# Tuning a minibinder against a DUF4262 protein

The starting design is a 65-residue minibinder with two helices and three strands, modelled against a DUF4262 domain-containing protein from Pseudactinotalea. Every structure and effect described here comes from a computed assessment of the interface, not from measurement.

The target, possibly one domain of the full protein: MATDRYLRSMLEKVEKFGWGLVHVGESCSEPGCENEHEGEEPPFTYTVGLAGWGHPELLVHGLTAAEAEPLLNDLGERIKRGQSFVHGQALGCEHCEAELMFTRVLDTSDLVVLGQLYADECQALQVVWQDWQHRYPWDKGYNRWRFPQQLAGLPPMELRV

The starting binder: NSEEYFIYFPLKSERIREKLREFFPELYEKYKEEFDQEFEPPEGYELVFKVNLGKDNIEVVRKIQ

In silico complex, binder last:
């Protein structure tokens, strides 16, 4: 649960810059910290305010705040300039062969700042990144131990059953 | 070319079931009779991926070849 001061600061960022970022689940980085219970889950980061640009919020799992911030801010700038992303869309990097995949978030209840700031149900897309072998978490060979990226929605691939 | 996947939907939350119906209606219709079943993958299957939905999960498994 976020404090009133935090919520006000977030709204000021949204008004001034168009969106803000919420970083959740960061482990304590100081030596000797005993908050291990709260730091056992991999971190996630999500946007607040992209709805003002007519776009679902963005969520990324398994990246540190330092990794997530430039990623989500770049996507936010693209959205501010009129680009839209949808479930099942890939976004590539021609120079690095890396890809991102957007997936619809099925349960936004963990995005608590959005619930506290906006009474209506929010919509979100997860930005799914690839490991060093350019595999998504649903690909055979994805290294879940080194890259613990939780999925908050179904992959866009057809599950042939 | 197709691999056989089995999807286990031990979804206890009606809100999550409604989200699945809204966003993935064909998948919902295919599996709606299985939501009340407890998840227990058969022996000889491996996890492909898991979707974390708070207290619920969706697990997709396939037969080990």
């Amino acid at each position: 649960m976020a404090t009133d001061r935090y919520l006000r600061s977030m709204l000021e960022k949204v008004e001034k810059f168009g969106w803000g970022l919420v970083h959740v689940g960061e482990s304590c980085s100081e030596p000797g910290c005993e908050n291990e219970h709260e730091g056992e889950e991999p971190p996630f980061t999500y946007t607040v305010g992209l709805a003002g640009w007519g776009h679902p919020e963005l969520l990324v799992h398994g990246l540190t705040a330092a990794e997530a911030e430039p990623l989500l801010n770049d996507l936010g700038e693209r959205i501010k300039r009129g680009q839209s992303f949808v479930h099942g869309q890939a976004l590539g990097c021609e120079h690095c062969e890396a890809e991102l995949m957007f997936t619809r978030v099925l349960d936004t209840s963990d995005l608590v700042v959005l619930g506290q700031l906006y009474a209506d149900e929010c919509q979100a897309l997860q930005v799914v990144w690839q490991d060093w072998q350019h595999r998504y978490p649903w690909d055979k060979g994805y290294n879940r131990w080194r890259f613990p990226q939780q999925l908050a929605g179904l992959p866009p691939m057809e599950l042939r059953v | 070319n197709s691999e056989e996947y089995f999807i286990y939907f031990p979804l206890k939350s009606e809100r999550i079931r409604e989200k699945l119906r809204e966003f993935f209606p064909e998948l919902y219709e295919k599996y709606k009779e299985e939501f009340d079943q407890e998840f227990e993958p058969p022996e000889g299957y491996e996890l492909v991926f898991k979707v974390n939905l708070g207290k619920d999960n969706i697990e997709v498994v396939r037969k080990i070849q």

The binder's second strand lies along a target loop. There, binder Phe49 rests against target Trp138, Leu151 and Pro155, binder Val51 covers target Leu151 through Gly153, and binder Asn52 makes a backbone-to-backbone hydrogen bond with target Leu151. From the first helix, binder Arg15 forms a salt bridge with target Asp107, and binder Phe23 leans on target Arg104.

Each variant is compared with the incumbent, the best design so far.

1. Problem: What does V60E do in the binder's third strand? Solution: Predicted affinity falls sharply. Binder Val60 sits against target Leu159, and with glutamate in its place the binder cannot be positioned with confidence. In this version of the design, the edit probably trades a useful hydrophobic contact for a poorly accommodated charge. The starting design remains the incumbent.

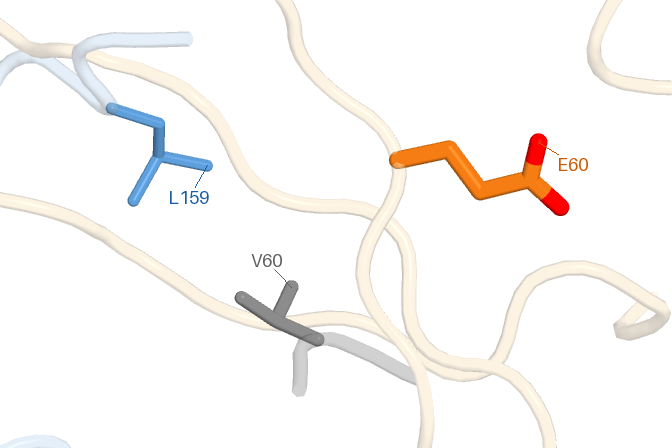
V60E near target Leu159, with the old side chain in gray, the new one in orange and the target in blue. Throughout, dashed lines are the polar contacts of just the one model drawn; the text goes by what most predictions agree on, which may be fewer bonds.

2. Problem: How does I58W, on the same strand, fare? Solution: There is a large fall in predicted affinity. Binder Ile58 nestles against target Leu154, a natural pairing of aliphatic side chains, while the tryptophan variant has no reliable binding arrangement. The much larger indole ring may not fit the space that isoleucine fills.

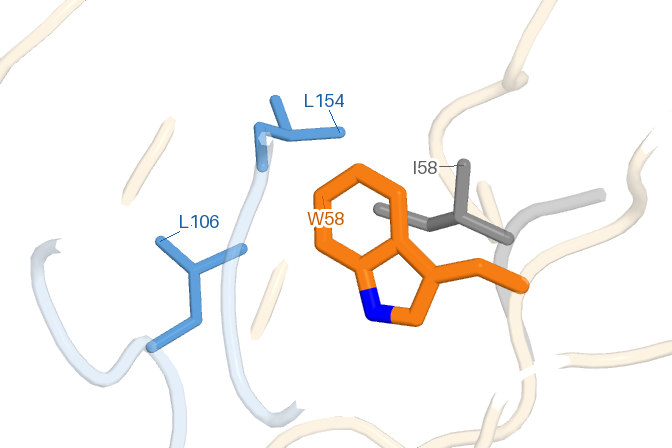
I58W with target Leu106 and Leu154.

3. Problem: What follows from F6L in the first strand? Solution: Predicted affinity rises, and F6L is carried forward. Binder Phe6 only grazes target Val161, and the leucine makes no lasting contact with the target, so the contacts do not explain the gain. A smaller hydrophobic side chain may sit better within the binder itself.

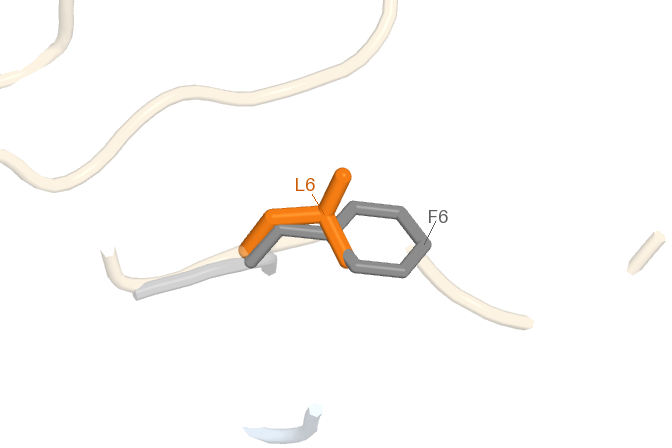
F6L, with no target residue near enough to be drawn.

4. Problem: What happens with F23G in the first helix? Solution: Predicted affinity falls. The ring of binder Phe23 lies against target Arg104, whereas glycine offers that residue a backbone hydrogen bond. The incumbent's salt bridge between binder Lys19 and target Glu121 also disappears. Aromatic rings pair well with arginine's flat, charged end, and the new hydrogen bond apparently does not make up for the losses.

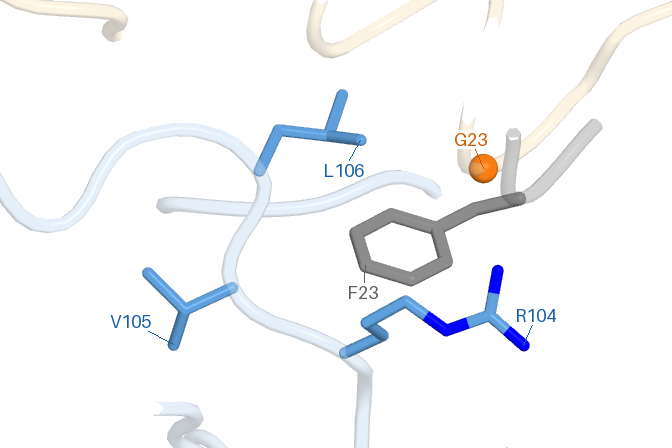
F23G beside target Arg104, Val105 and Leu106.

5. Problem: How does the second strand respond to F49N? Solution: Predicted affinity falls steeply. In the incumbent, binder Phe49 sits among target Trp138, Leu151, Pro155 and Leu159. With asparagine, no dependable placement of the binder emerges. A small polar amide is probably a poor substitute for a broad ring on such a hydrophobic patch.

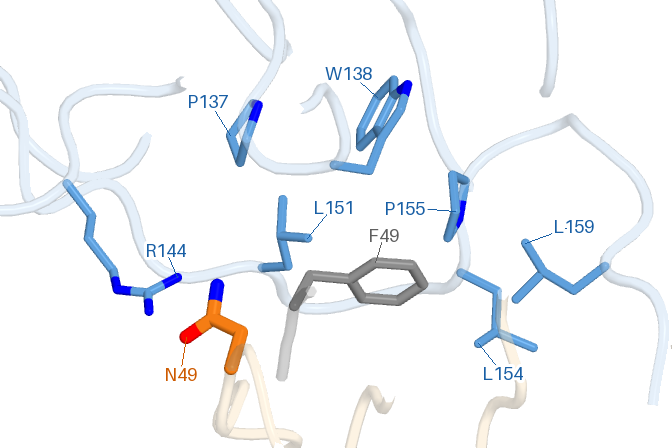
F49N among target residues including Trp138, Leu151, Pro155 and Leu159.

6. Problem: What is the effect of E3Y, in the loop at the binder's N-terminus? Solution: Predicted affinity falls a long way. Binder Glu3 has no persistent target partner in the incumbent, yet tyrosine leaves the arrangement of the complex uncertain. The edit removes a negative charge and adds a bulky ring, but no lost contact accounts for the result.

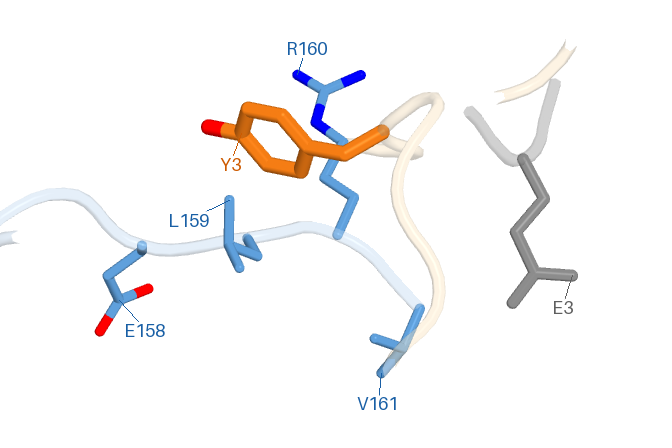
E3Y with target Glu158, Leu159, Arg160 and Val161.

7. Problem: Where does L47K, in the second strand, take the design? Solution: Predicted affinity falls. Binder Leu47 just brushes target Arg144, and the lysine does the same. With the contact essentially unchanged, the cost may come from placing a positive charge near the arginine, or from giving up leucine's hydrophobic packing within the binder.

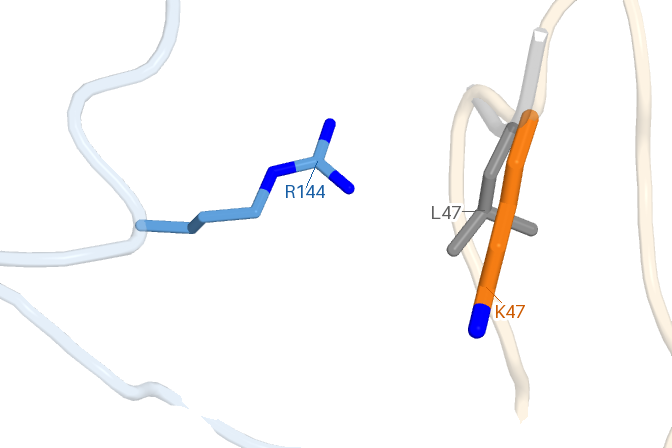
L47K next to target Arg144.

8. Problem: What does E3A do in the N-terminal loop? Solution: It brings a sharp fall in predicted affinity. Although binder Glu3 holds no stable target contact at this stage, the alanine variant cannot be placed reliably. Both a small and a large neutral replacement fare badly, which suggests that the glutamate's charge matters more than its size.

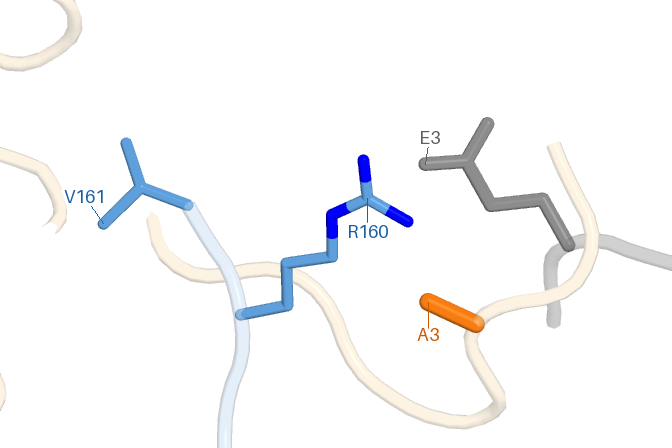
E3A with target Arg160 and Val161.

9. Problem: How does E26R in the second helix play out? Solution: Predicted affinity falls heavily. Binder Glu26 does not consistently touch the target, and with arginine the binding geometry becomes unclear. Reversing the charge might upset the binder's own electrostatics or its longer-range attraction to the target, but the contacts give no answer.

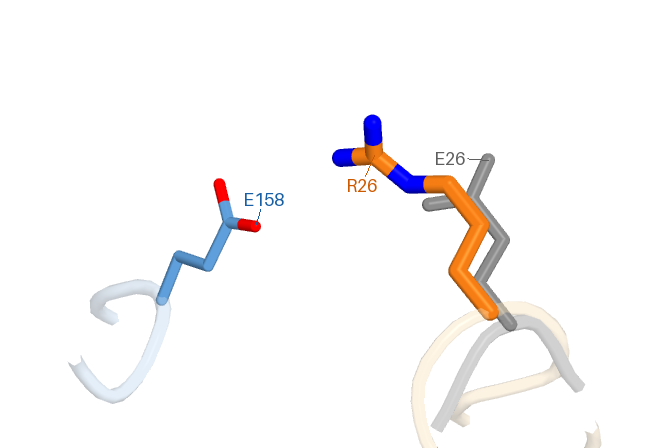
E26R with target Glu158.

10. Problem: What comes of L20M in the first helix? Solution: The variant's predicted affinity falls. Binder Leu20 only skims target Leu106 and Leu154, while methionine presses against both. The fuller contact brings no benefit, perhaps because branched leucine supports the helix's packing better than a longer, more flexible side chain does.

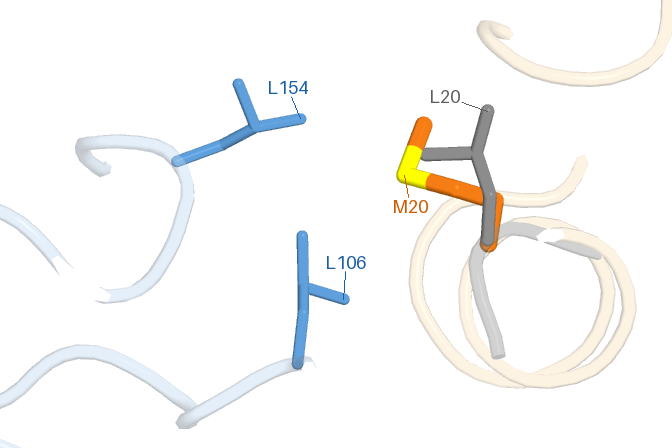
L20M beside target Leu106 and Leu154.

11. Problem: How does F49Y in the second strand fare? Solution: Predicted affinity rises, making F6L/F49Y the incumbent. Binder Tyr49 keeps the phenylalanine's contacts with target Trp138, Leu151, Pro155 and Leu159. Elsewhere, binder Phe24 now meets target Arg104, and binder Gly54 gains a backbone hydrogen bond to target Asp107. The ring still suits the hydrophobic patch, and its added hydroxyl may shift how the binder settles.

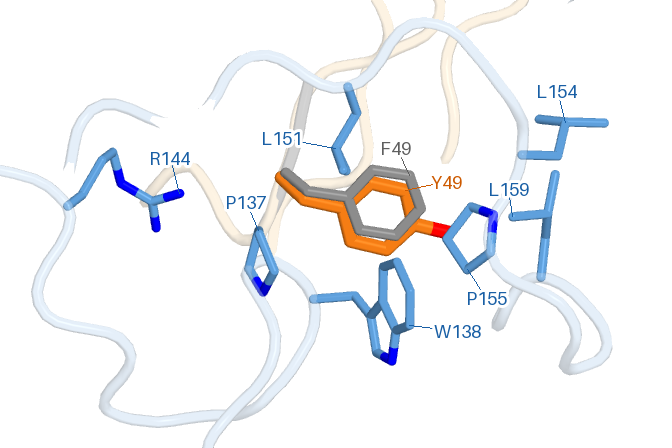
F49Y among target residues including Trp138, Arg144, Leu151 and Pro155.

12. Problem: What does V60E do in the third strand of the current incumbent? Solution: Predicted affinity rises, and the incumbent becomes F6L/F49Y/V60E. By now, binder Val60 has no regular contact with target Leu159 or any other target residue. Glutamate lies along target Arg160 and forms a salt bridge with it, although the hydrogen bond from binder Gly54 to target Asp107 is lost. The contrast with variant 1 plausibly arises because there is no longer a hydrophobic contact to sacrifice. Which earlier edit makes that difference is not isolated.

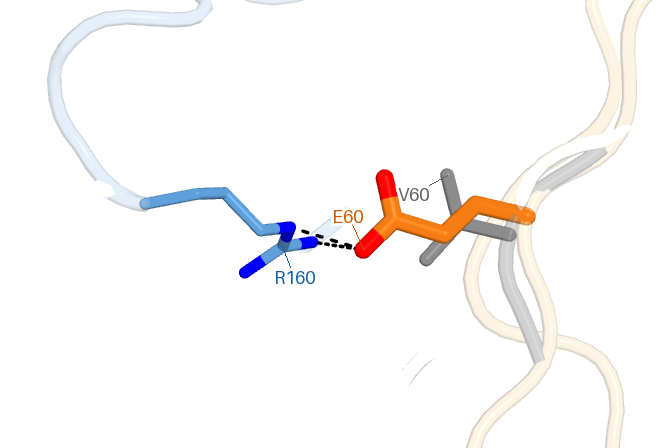
V60E next to target Arg160.

13. Problem: How does the first helix respond to F23M? Solution: Predicted affinity falls far below the incumbent's. Binder Phe23 rests on target Arg104, and the methionine variant finds no convincing position on the target. Together with the glycine result, this points to a preference for an aromatic ring here, which a flexible hydrophobic chain does not satisfy.

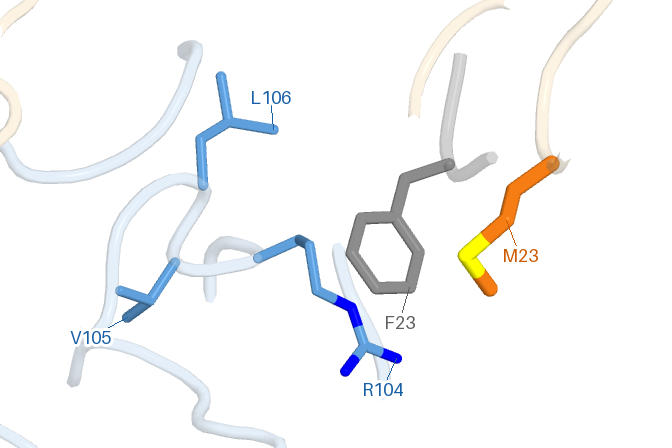
F23M beside target Arg104, Val105 and Leu106.

14. Problem: What is the effect of K50Q in the second strand? Solution: Predicted affinity holds about level, and the incumbent keeps its lysine. Binder Lys50 makes only glancing contact with target Leu151, as does the glutamine. The positive charge seems dispensable when another long, polar side chain takes its place.

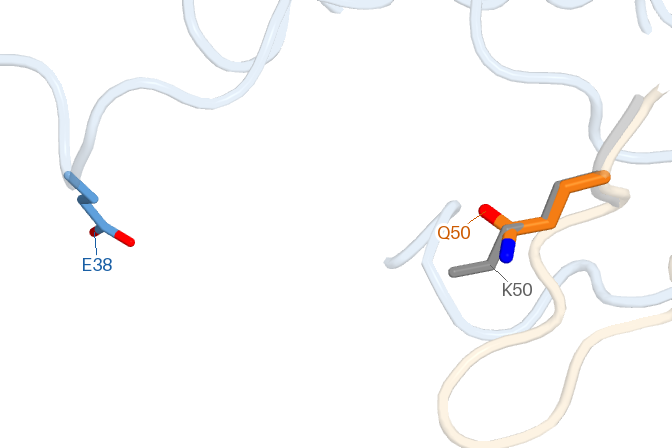
K50Q with target Glu38.

15. Problem: What happens with P41L, in the loop before the second strand? Solution: A steep fall in predicted affinity follows. Binder Pro41 has no sustained contact with the target, yet leucine leaves the binder's placement in doubt. The contacts offer no explanation. Proline restricts the backbone, so it may help shape the loop leading into the binding strand.

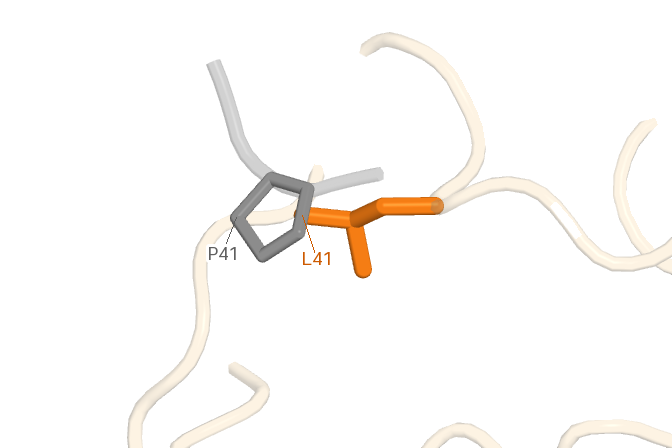
P41L, with no target residue close enough to show.

16. Problem: Where does F35L, in the second helix, take the design? Solution: Predicted affinity falls sharply. Neither binder Phe35 nor its leucine replacement steadily engages the target, so the cause is probably indirect. The larger ring may fill space within the binder and help keep its binding surface in shape.

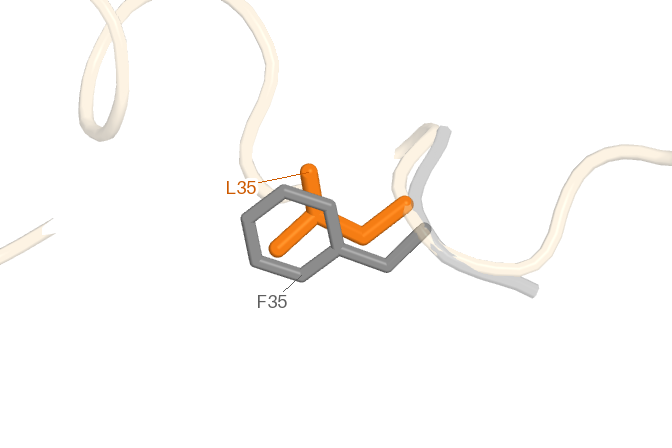
F35L, with no target residue within drawing range.

17. Problem: What comes of Y5W in the first strand? Solution: Predicted affinity falls by a wide margin. Binder Tyr5 lies against target Arg160, the same residue that pairs with binder Glu60. With tryptophan, there is no trustworthy model of the complex. Being aromatic is apparently not enough here, and tyrosine's smaller ring or its hydroxyl may matter.

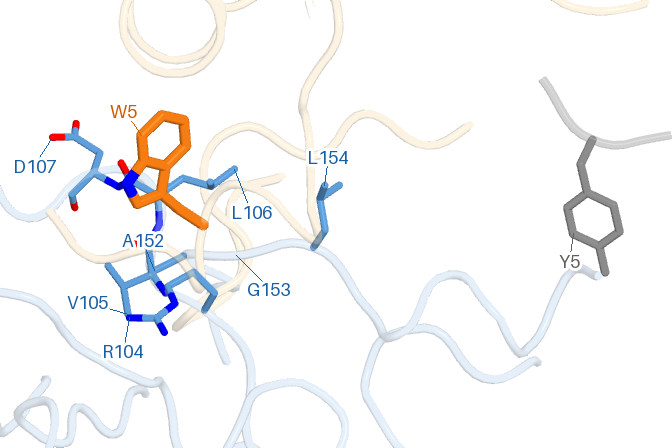
Y5W with target Arg104 through Asp107 and Ala152 through Leu154.

18. Problem: How does K50L in the second strand play out? Solution: There is a large fall in predicted affinity. Like lysine, leucine only brushes target Leu151, but contacts shift elsewhere. Binder Tyr31 picks up target Val161 and binder Asn52 picks up target Gln150, while binder Val48 leaves target Trp138 and binder Leu53 leaves target Asp107. Since glutamine is tolerated, this position appears to need polarity more than charge, possibly to keep the strand seated.

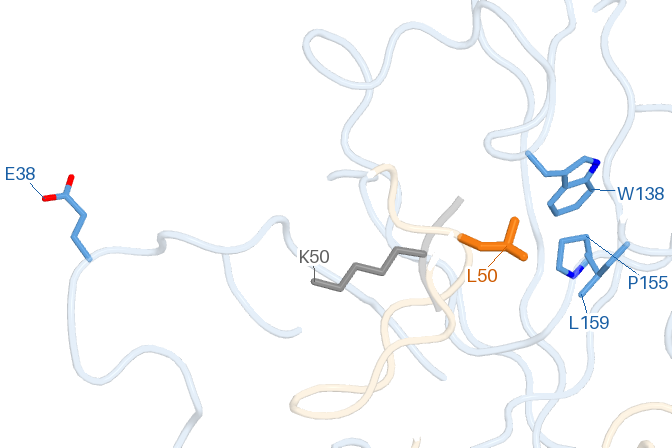
K50L with target Glu38, Trp138, Pro155 and Leu159.

19. Problem: What does V51M do, one position along? Solution: Predicted affinity falls. Binder Val51 and the methionine both cover target Leu151, Ala152, Gly153 and Leu154, but the variant loses the backbone hydrogen bond between binder Asn52 and target Leu151. Compact valine favors a strand conformation, and the longer side chain may hold the two backbones apart.

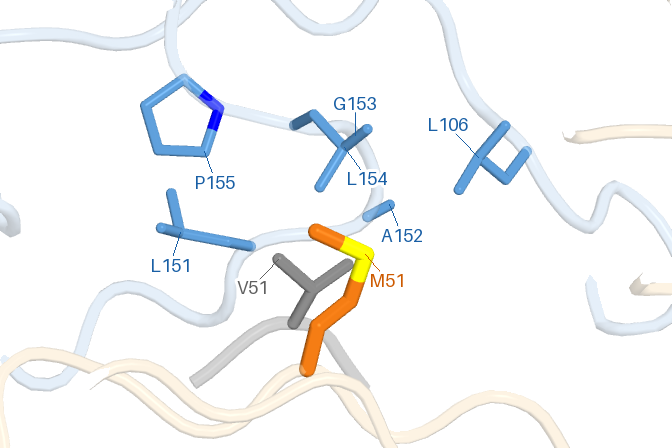
V51M with target Leu106 and Leu151 through Pro155.

The best design overall is F6L/F49Y/V60E. Its predicted affinity is far above that of the starting design, and its interface is modelled with confidence.

Its sequence: NSEEYLIYFPLKSERIREKLREFFPELYEKYKEEFDQEFEPPEGYELVYKVNLGKDNIEEVRKIQ

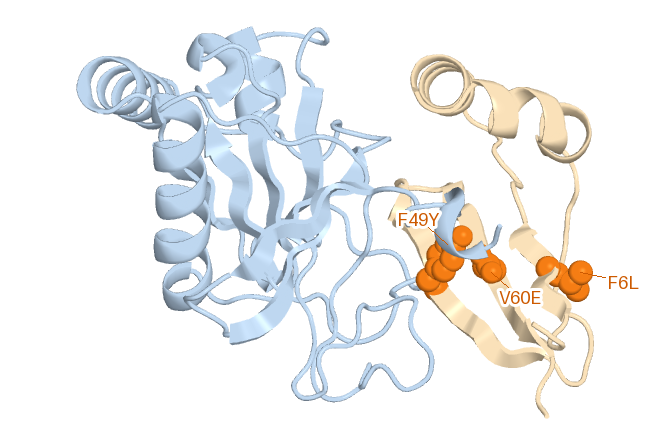
The whole final complex, with the target in pale blue, the binder in pale orange and the side chains that differ from the start as orange spheres.

Against this target, the predictions favor a strand that fits closely along the loop from target Leu151 to Pro155. That means an aromatic ring at binder position 49, with tyrosine the best of those tried, to cover target Trp138, Leu151 and Pro155. It also means a compact valine at binder position 51, the backbone hydrogen bond from binder Asn52, and a moderately sized aliphatic residue such as binder Ile58 against target Leu154.

Around this hydrophobic center, the predictions favor rings and opposite charges against the target's charged residues. Binder Phe23 and Phe24 meet target Arg104, and binder Tyr5 and Glu60 meet target Arg160, though the glutamate helps only in the design already carrying F6L/F49Y. In the final model, salt bridges also join binder Arg15 to target Asp107 and binder Glu3 to target Lys140.

Where the binder has little direct contact, the predictions prefer leucine at positions 6, 20 and 47, a polar side chain at 50, and keeping Glu26, Phe35 and Pro41. The binder changes they argue against are removing the rings at 23 or 49, enlarging the side chains at 5, 51 or 58, neutralizing Glu3, and introducing a positive charge at 26 or 47.